# A nanobody against D,D-heptose 1,7-bisphosphate phosphatase

The target is D,D-heptose 1,7-bisphosphate phosphatase from Nitrososphaerota: MNKKKAIFLDRDGILNRNRDDYVKDISELEIFPNIENFIKKLQASGFLIIVVSNQSAINRGLTTHSNVDEIHASIQAYLNKFGANIDNFYYCPHTPAENCTCRKPKPGLLIKAIDDFSIDPLSSWMVGDRDSDVDAGESVGCKTIKIQENSCDFENILKTILS

The starting nanobody, numbered sequentially along its chain, is: EVQLVESGGGLVQPGGSLRLSCAASGRIDNIALMGWYRQAPGKGRELVAGIFVRVDYIGYADSVKGRFTISRDNAKNTLYLQMNSLRPEDTAVYYCAFLAWPPGRSPGEVYEYWGQGTLVTVSS

Folding the sequences together gives this model.
Amino acid sequence: MNKKKAIFLDRDGILNRNRDDYVKDISELEIFPNIENFIKKLQASGFLIIVVSNQSAINRGLTTHSNVDEIHASIQAYLNKFGANIDNFYYCPHTPAENCTCRKPKPGLLIKAIDDFSIDPLSSWMVGDRDSDVDAGESVGCKTIKIQENSCDFENILKTILS
Amino acid sequence: EVQLVESGGGLVQPGGSLRLSCAASGRIDNIALMGWYRQAPGKGRELVAGIFVRVDYIGYADSVKGRFTISRDNAKNTLYLQMNSLRPEDTAVYYCAFLAWPPGRSPGEVYEYWGQGTLVTVSS
Repeated sequence: MNKKKAIFLDRDGILNRNRDDYVKDISELEIFPNIENFIKKLQASGFLIIVVSNQSAINRGLTTHSNVDEIHASIQAYLNKFGANIDNFYYCPHTPAENCTCRKPKPGLLIKAIDDFSIDPLSSWMVGDRDSDVDAGESVGCKTIKIQENSCDFENILKTILS
Repeated sequence: EVQLVESGGGLVQPGGSLRLSCAASGRIDNIALMGWYRQAPGKGRELVAGIFVRVDYIGYADSVKGRFTISRDNAKNTLYLQMNSLRPEDTAVYYCAFLAWPPGRSPGEVYEYWGQGTLVTVSS
């Protein structure tokens, strides 16, 4: 059976600059340079590209689903200018106190994407800047890479995945 | 309330075999993953083998490929792990888990059902 392989990506600290006070709308969005080359090289190697993020600012009352969707549309529009594409964005709006089952390190968003796209998680990677990213990926059998937030360490990620 | 009960762990010499069983006491709807996880002392819990039910896929961690086989018997409501050619690094507590897609509106929420674990010790 042909299953697809994917790169699961955190958003904040990986594709755009993380903010301690949250990225709440497009005016606060700082897309990192060269993400387009990073995404294009992964796509050229046959990976689906799927973003999985915790967006607790929504349920903290600091932003809305609509604003988060607009941020995702802005990242996609930027990538599309260079022929790059993210296959889908998944996010969890919950605070930790809500004890949901979708907020990383719980694997629920990864399982949703696996089901939606018929992904083989054991041929796939989870890339993020926090232990919760690693834990979520490992719980479904993904290989994992943890980088420093905001480091833009794309060449080392590519070497690891594409070697 | 559905319960998962593991059995079949024990002490075995390197190169030996064990078969783990996990019996579910009731029906769980909308299962996404039936899995065997293991946790060695001082390490995190890792997925060793899984049946991704909705996409009809069976996966194994690289460290166990070719040695372990996951299977299920729906009539007995039981998940199995056949472990062959066991090595000392396979020593761990083994857990079965079923992750089910919740009915309702919260995308990405899963219910987790875990067994209490069964110890496998591989030593000469």

All structures and binding effects here are computed predictions, not measurements.

## CDR2 and the hydrophobic patch

Problem 1. Indicate whether the binder mutation F52M raises, lowers, or preserves predicted binding.

Solution. It lowers predicted binding. In CDR2, F52 rests against target I114 and P121, whereas the methionine variant cannot be placed reliably. A flexible chain may be a poor substitute for a flat ring here. The starting design remains the parent sequence, on which the next mutation is made.

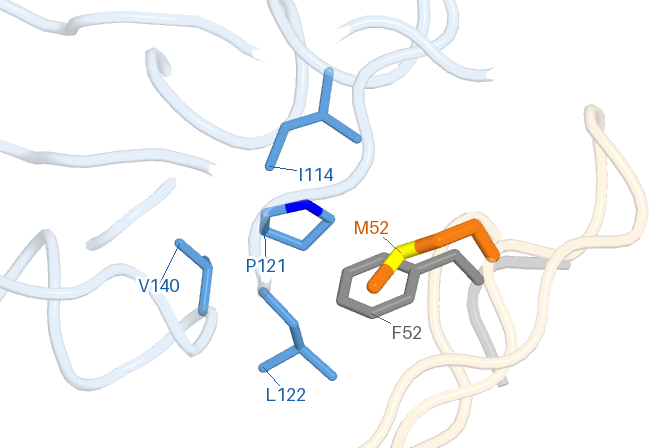
F52M, with the old side chain in gray, the new one in orange, and target I114, P121, L122 and V140 in blue. In every panel, a dashed line is a polar contact in that particular model; the description keeps to bonds found in a majority of the models.

## CDR3 near target C102 and K112

Problem 2. Good or bad for binding: E109A?

Solution. Neither, by prediction. Binder E109 lies against target loop residue C102, while alanine only grazes T101 and C102. Elsewhere, binder L33 gains contact with target I111. The charge seems dispensable, but with no clear gain the parent sequence stays.

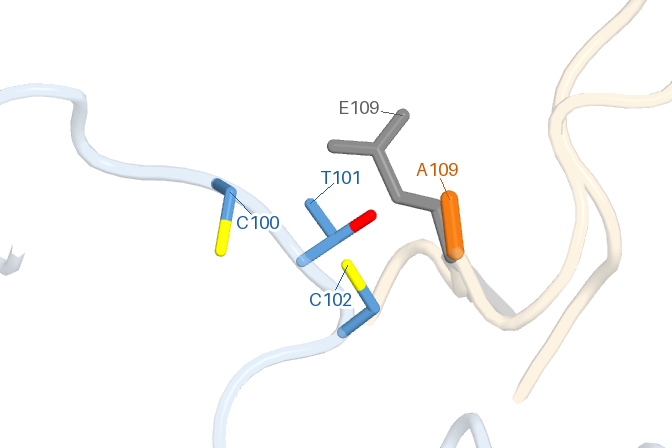
E109A beside target C100, T101 and C102.

Problem 3. What's the likely effect of E109L?

Solution. Likely a loss in computed binding. Where glutamate meets target C102, leucine leaves the complex uncertain. Since alanine is tolerated, the trouble is probably leucine's branched, greasy bulk rather than the missing charge.

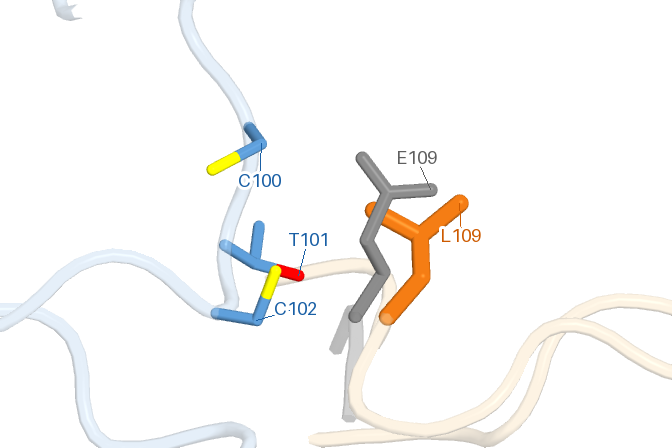
E109L beside target C100, T101 and C102.

Problem 4. Is binder P107L tolerated without loss of affinity?

Solution. Yes, and predicted affinity even improves. Proline and leucine both merely brush target L109 and K112, so their own contacts do not explain it. Elsewhere, binder W101 gains a hydrogen bond to target D115, the binder S106 backbone gains one to target K112, and binder E109 meets target H94. Binder L99 and V110 lose their packing against target I111 and G108, respectively. Removing proline's backbone constraint may let CDR3 resettle. P107L joins the parent sequence.

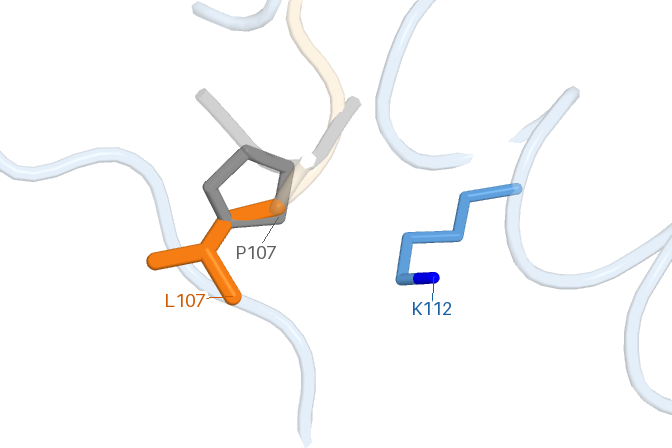
P107L beside target K112.

## CDR1 and CDR2 along the helix and neighboring loops

Problem 5. Indicate whether R54Y raises, lowers, or preserves binding.

Solution. It sharply lowers predicted binding. Binder R54 lies against target helix residue D115, its salt-bridge partner in the starting design. Tyrosine yields no dependable binding arrangement, plausibly because a neutral ring cannot complement that acid as arginine does.

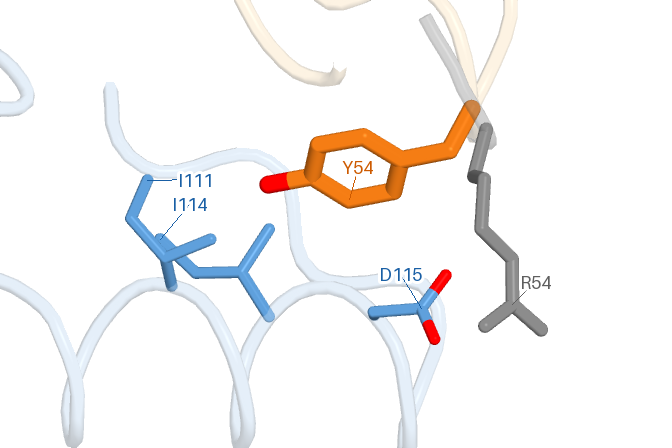
R54Y with target I111, I114 and D115.

Problem 6. Good or bad for binding: A32Y?

Solution. Very bad, as modelled. In CDR1, A32 sits just within reach of target I111 and D115, and with tyrosine the binder's placement becomes doubtful. Light contact need not mean that there is room for a ring.

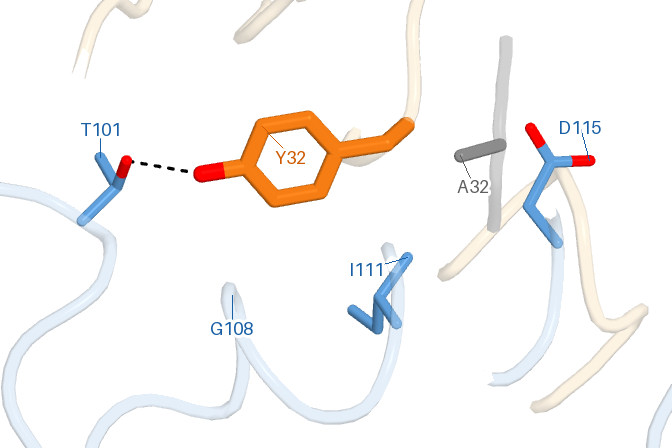
A32Y with target T101, G108, I111 and D115.

Problem 7. What's the likely effect of G59P?

Solution. A large loss in binding is expected. Binder G59 in CDR2 only skims target L122, yet proline leaves no convincing complex. Proline restricts the backbone and removes an amide hydrogen, so it may distort this stretch of the nanobody.

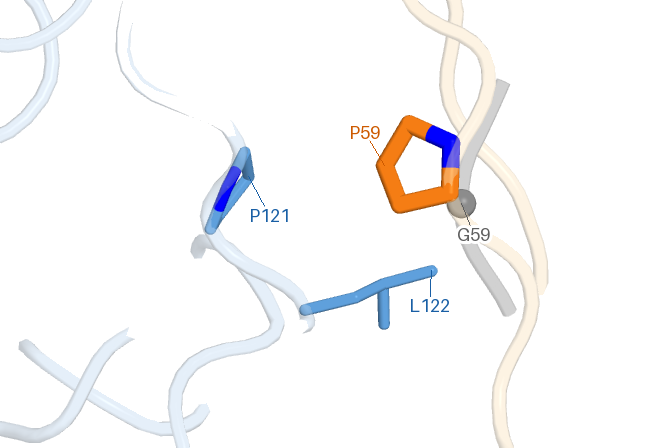
G59P near target P121 and L122.

Problem 8. Is F52V tolerated without loss of affinity?

Solution. No, predicted affinity falls steeply. In the current parent sequence, F52 nestles among target I114, P121 and V140. The valine variant has no reliable fit, probably because its side chain, though hydrophobic, is too short to span the patch.

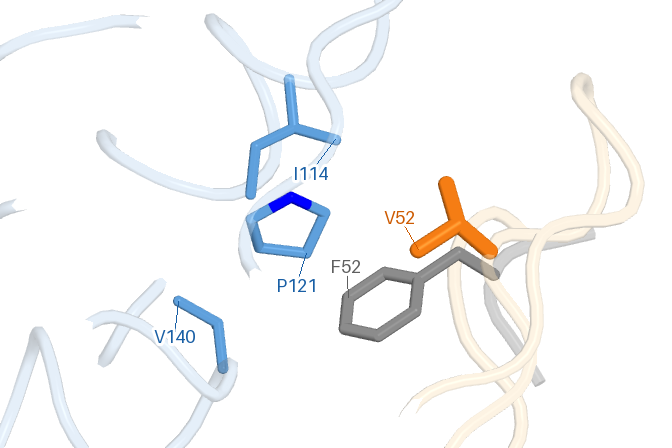
F52V with target I114, P121 and V140.

Problem 9. Indicate whether D56M raises, lowers, or preserves binding.

Solution. It preserves predicted binding. Binder D56 in CDR2 makes glancing contact with target K3, and methionine does little more with M1 and K3. The position appears peripheral, and the mutation is not kept.

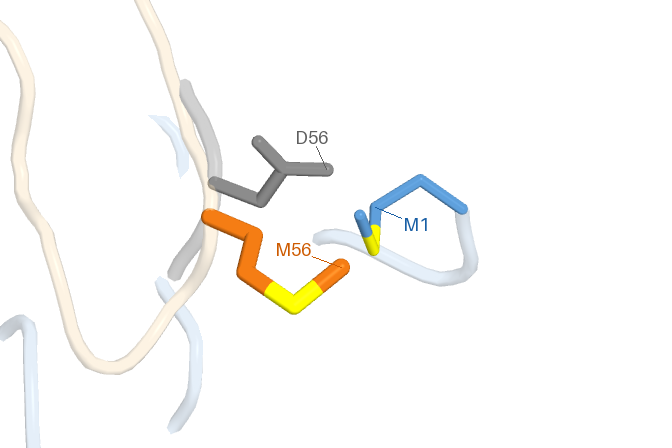
D56M near target M1.

Problem 10. Good or bad for binding: A32F?

Solution. Very bad for predicted binding. Alanine's slight contact with target I111 and D115 again gives way to an uncertain complex. Phenylalanine lacks tyrosine's hydroxyl, which points to ring size as the difficulty in both rounds.

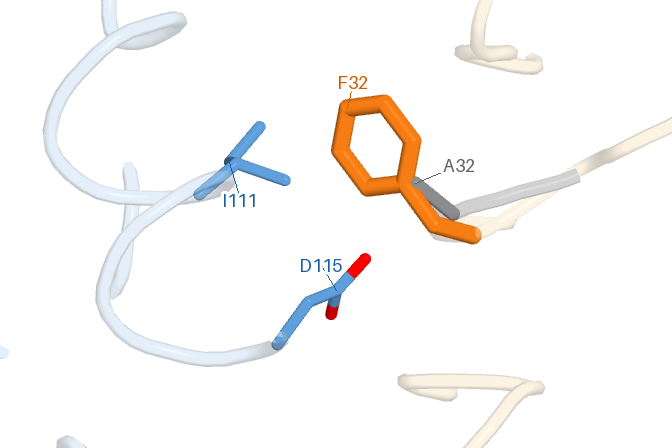
A32F laid onto the parent sequence's pose, with target I111 and D115.

## CDR3 around target T101

Problem 11. What's the likely effect of E112Q?

Solution. Likely a large loss in modelled binding. Binder E112 leans on target T101 and forms a salt bridge with target K106. Glutamine has nearly the same shape but gives no trustworthy placement, suggesting that the negative charge matters.

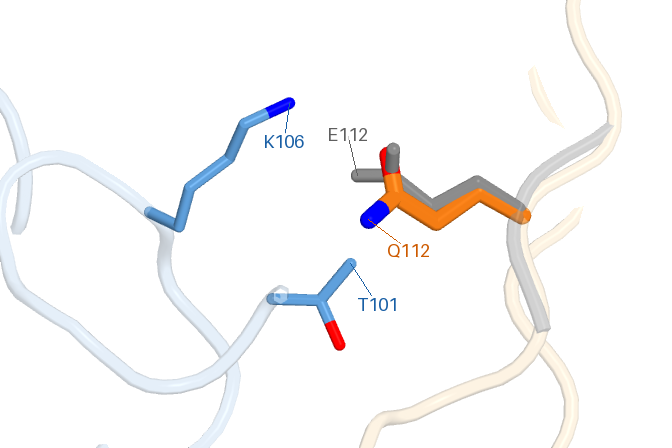
E112Q laid onto the parent sequence's pose, with target T101 and K106.

Problem 12. Is binder G108S tolerated without loss of affinity?

Solution. No, predicted affinity drops. The glycine lightly touches target T101, C102, G108, L109 and K112, and the serine variant cannot be positioned with confidence. Serine may sacrifice glycine's backbone freedom while offering little packing in return.

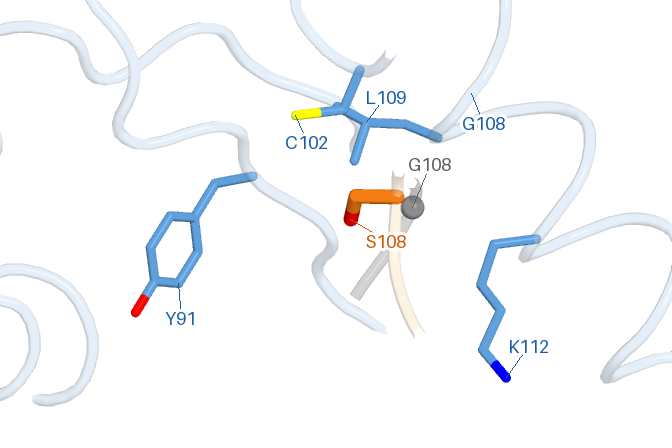
Binder G108S with target Y91, C102, G108, L109 and K112.

## The patch at target I114, P121 and V140

Problem 13. Indicate whether F52Y raises, lowers, or preserves binding.

Solution. It greatly lowers computed binding. Binder F52 contacts target I114, P121 and V140, and adding just a hydroxyl leaves the complex unresolved. That group may crowd the patch or be buried without a partner. Together with methionine and valine, this suggests a need for both phenylalanine's shape and its nonpolar character.

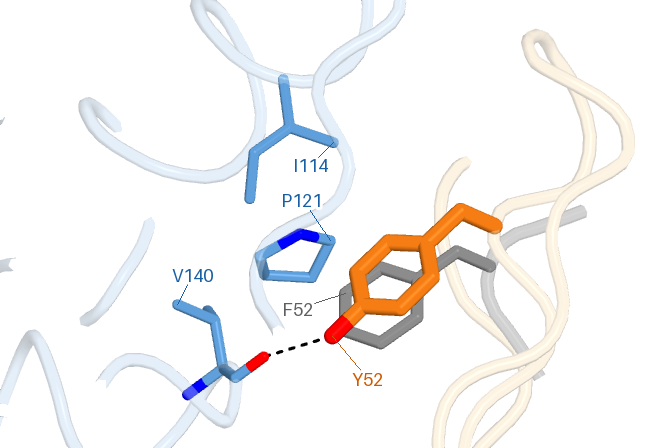
F52Y with target I114, P121 and V140.

## CDR3 facing target L109 and K112

Problem 14. Good or bad for binding: binder G108T?

Solution. Very good, by prediction. Threonine packs against target L109 and K112, which glycine hardly reaches. Binder L47, L99 and L107 also gain packing with target G141, I111 and K112, respectively. In exchange, binder W101 loses contact with target K112, and the hydrogen bonds gained in round 4 disappear.

Since serine fares poorly, threonine's extra methyl group probably makes the difference, supplying nonpolar surface for the leucine and the lysine's hydrocarbon stem. G108T joins the parent sequence.

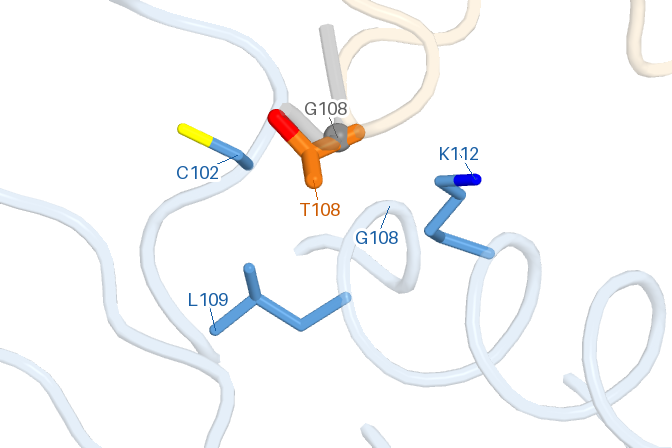
Binder G108T with target C102, G108, L109 and K112.

Problem 15. What's the likely effect of L107Y?

Solution. A large loss in binding is predicted. Binder L107 now rests on target K112, whereas tyrosine holds no consistent contact with the target. The longer, rigid ring may not fit where leucine does, and L107 stays.

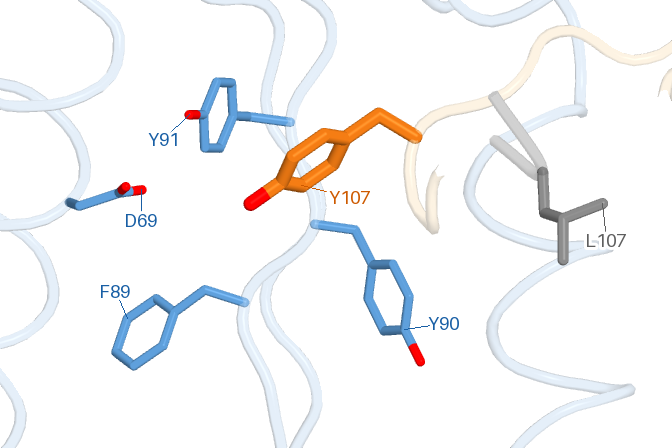
L107Y, with the previous binder laid onto the new pose, near target D69, F89, Y90 and Y91.

## CDR2 between target K3 and D115

Problem 16. Is V55R tolerated without loss of affinity?

Solution. Yes, and predicted affinity even improves greatly. Binder V55 touches target I114, D115 and S118, and its backbone hydrogen-bonds to target K3. Arginine trades these for a salt bridge with D115 and a hydrogen bond to that residue's backbone. Binder L47 and E112 gain contact with target L122 and P107, respectively, while binder Y57 leaves target P121. A long, positive side chain apparently suits this acidic spot on the helix. V55R joins the parent sequence.

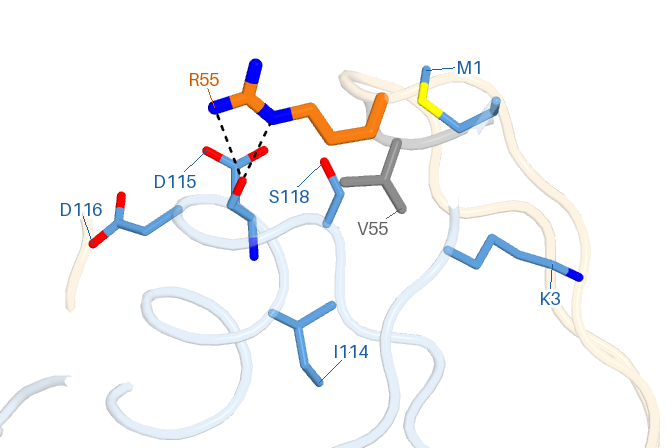
V55R with target K3, I114, D115 and S118 among its neighbors.

## CDR3 at position 111

Problem 17. Indicate whether Y111D raises, lowers, or preserves binding.

Solution. It preserves modelled binding. Neither tyrosine nor aspartate keeps in contact with the target. Binder E109 gains hydrogen bonds to target T101, including its backbone, without a clear overall benefit. The mutation is not kept.

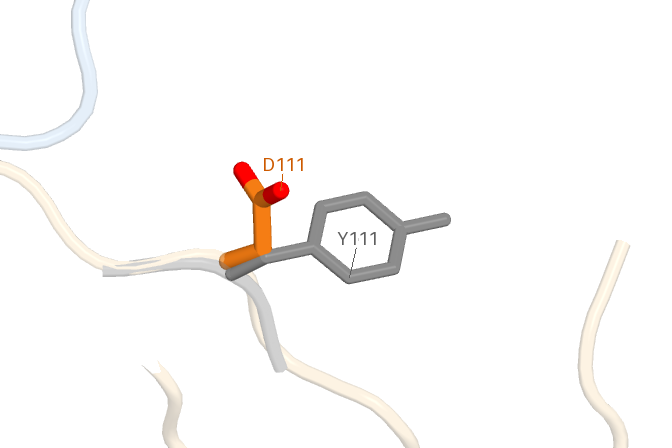
Y111D, with no target residue close enough to be drawn.

## What the target wants from a binder

The best design carries V55R, P107L and G108T, and is predicted to bind far better than the start, with a confidently modelled interface: EVQLVESGGGLVQPGGSLRLSCAASGRIDNIALMGWYRQAPGKGRELVAGIFVRRDYIGYADSVKGRFTISRDNAKNTLYLQMNSLRPEDTAVYYCAFLAWPPGRSLTEVYEYWGQGTLVTVSS

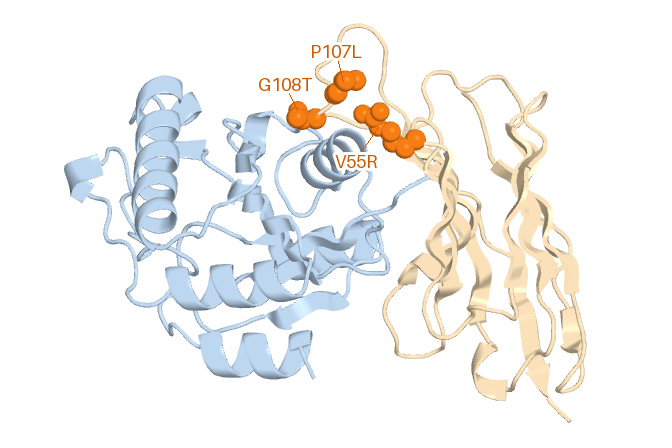
The whole final complex, with the target in pale blue, the binder in pale orange, and the side chains changed by V55R, P107L and G108T as orange spheres.

The predictions favor closely fitted nonpolar contacts flanked by complementary charges. In CDR2, that means phenylalanine at 52 against target I114 and P121, and arginines at 54 and 55 for target D115. In CDR3, it means leucine at 107 against target K112 and threonine at 108 against target L109 and K112. Glutamate is favored over glutamine at binder 112, although the final model shows it against target P107, without the earlier salt bridge to K106.

Other binder residues support the modelled interface but are never varied, so their ideal side chains are unknown. Framework Y37 and L47 cover target S139 to G141, Y57 and I58 engage the loops around target K3, and L99, W101 and V110 gather around target I111.

The predictions disfavor aromatic rings at binder 32, proline at 59, tyrosine at 54 or 107, serine at 108, leucine at 109, and methionine, valine or tyrosine at 52. D56M, E109A and Y111D appear tolerated but offer no clear gain.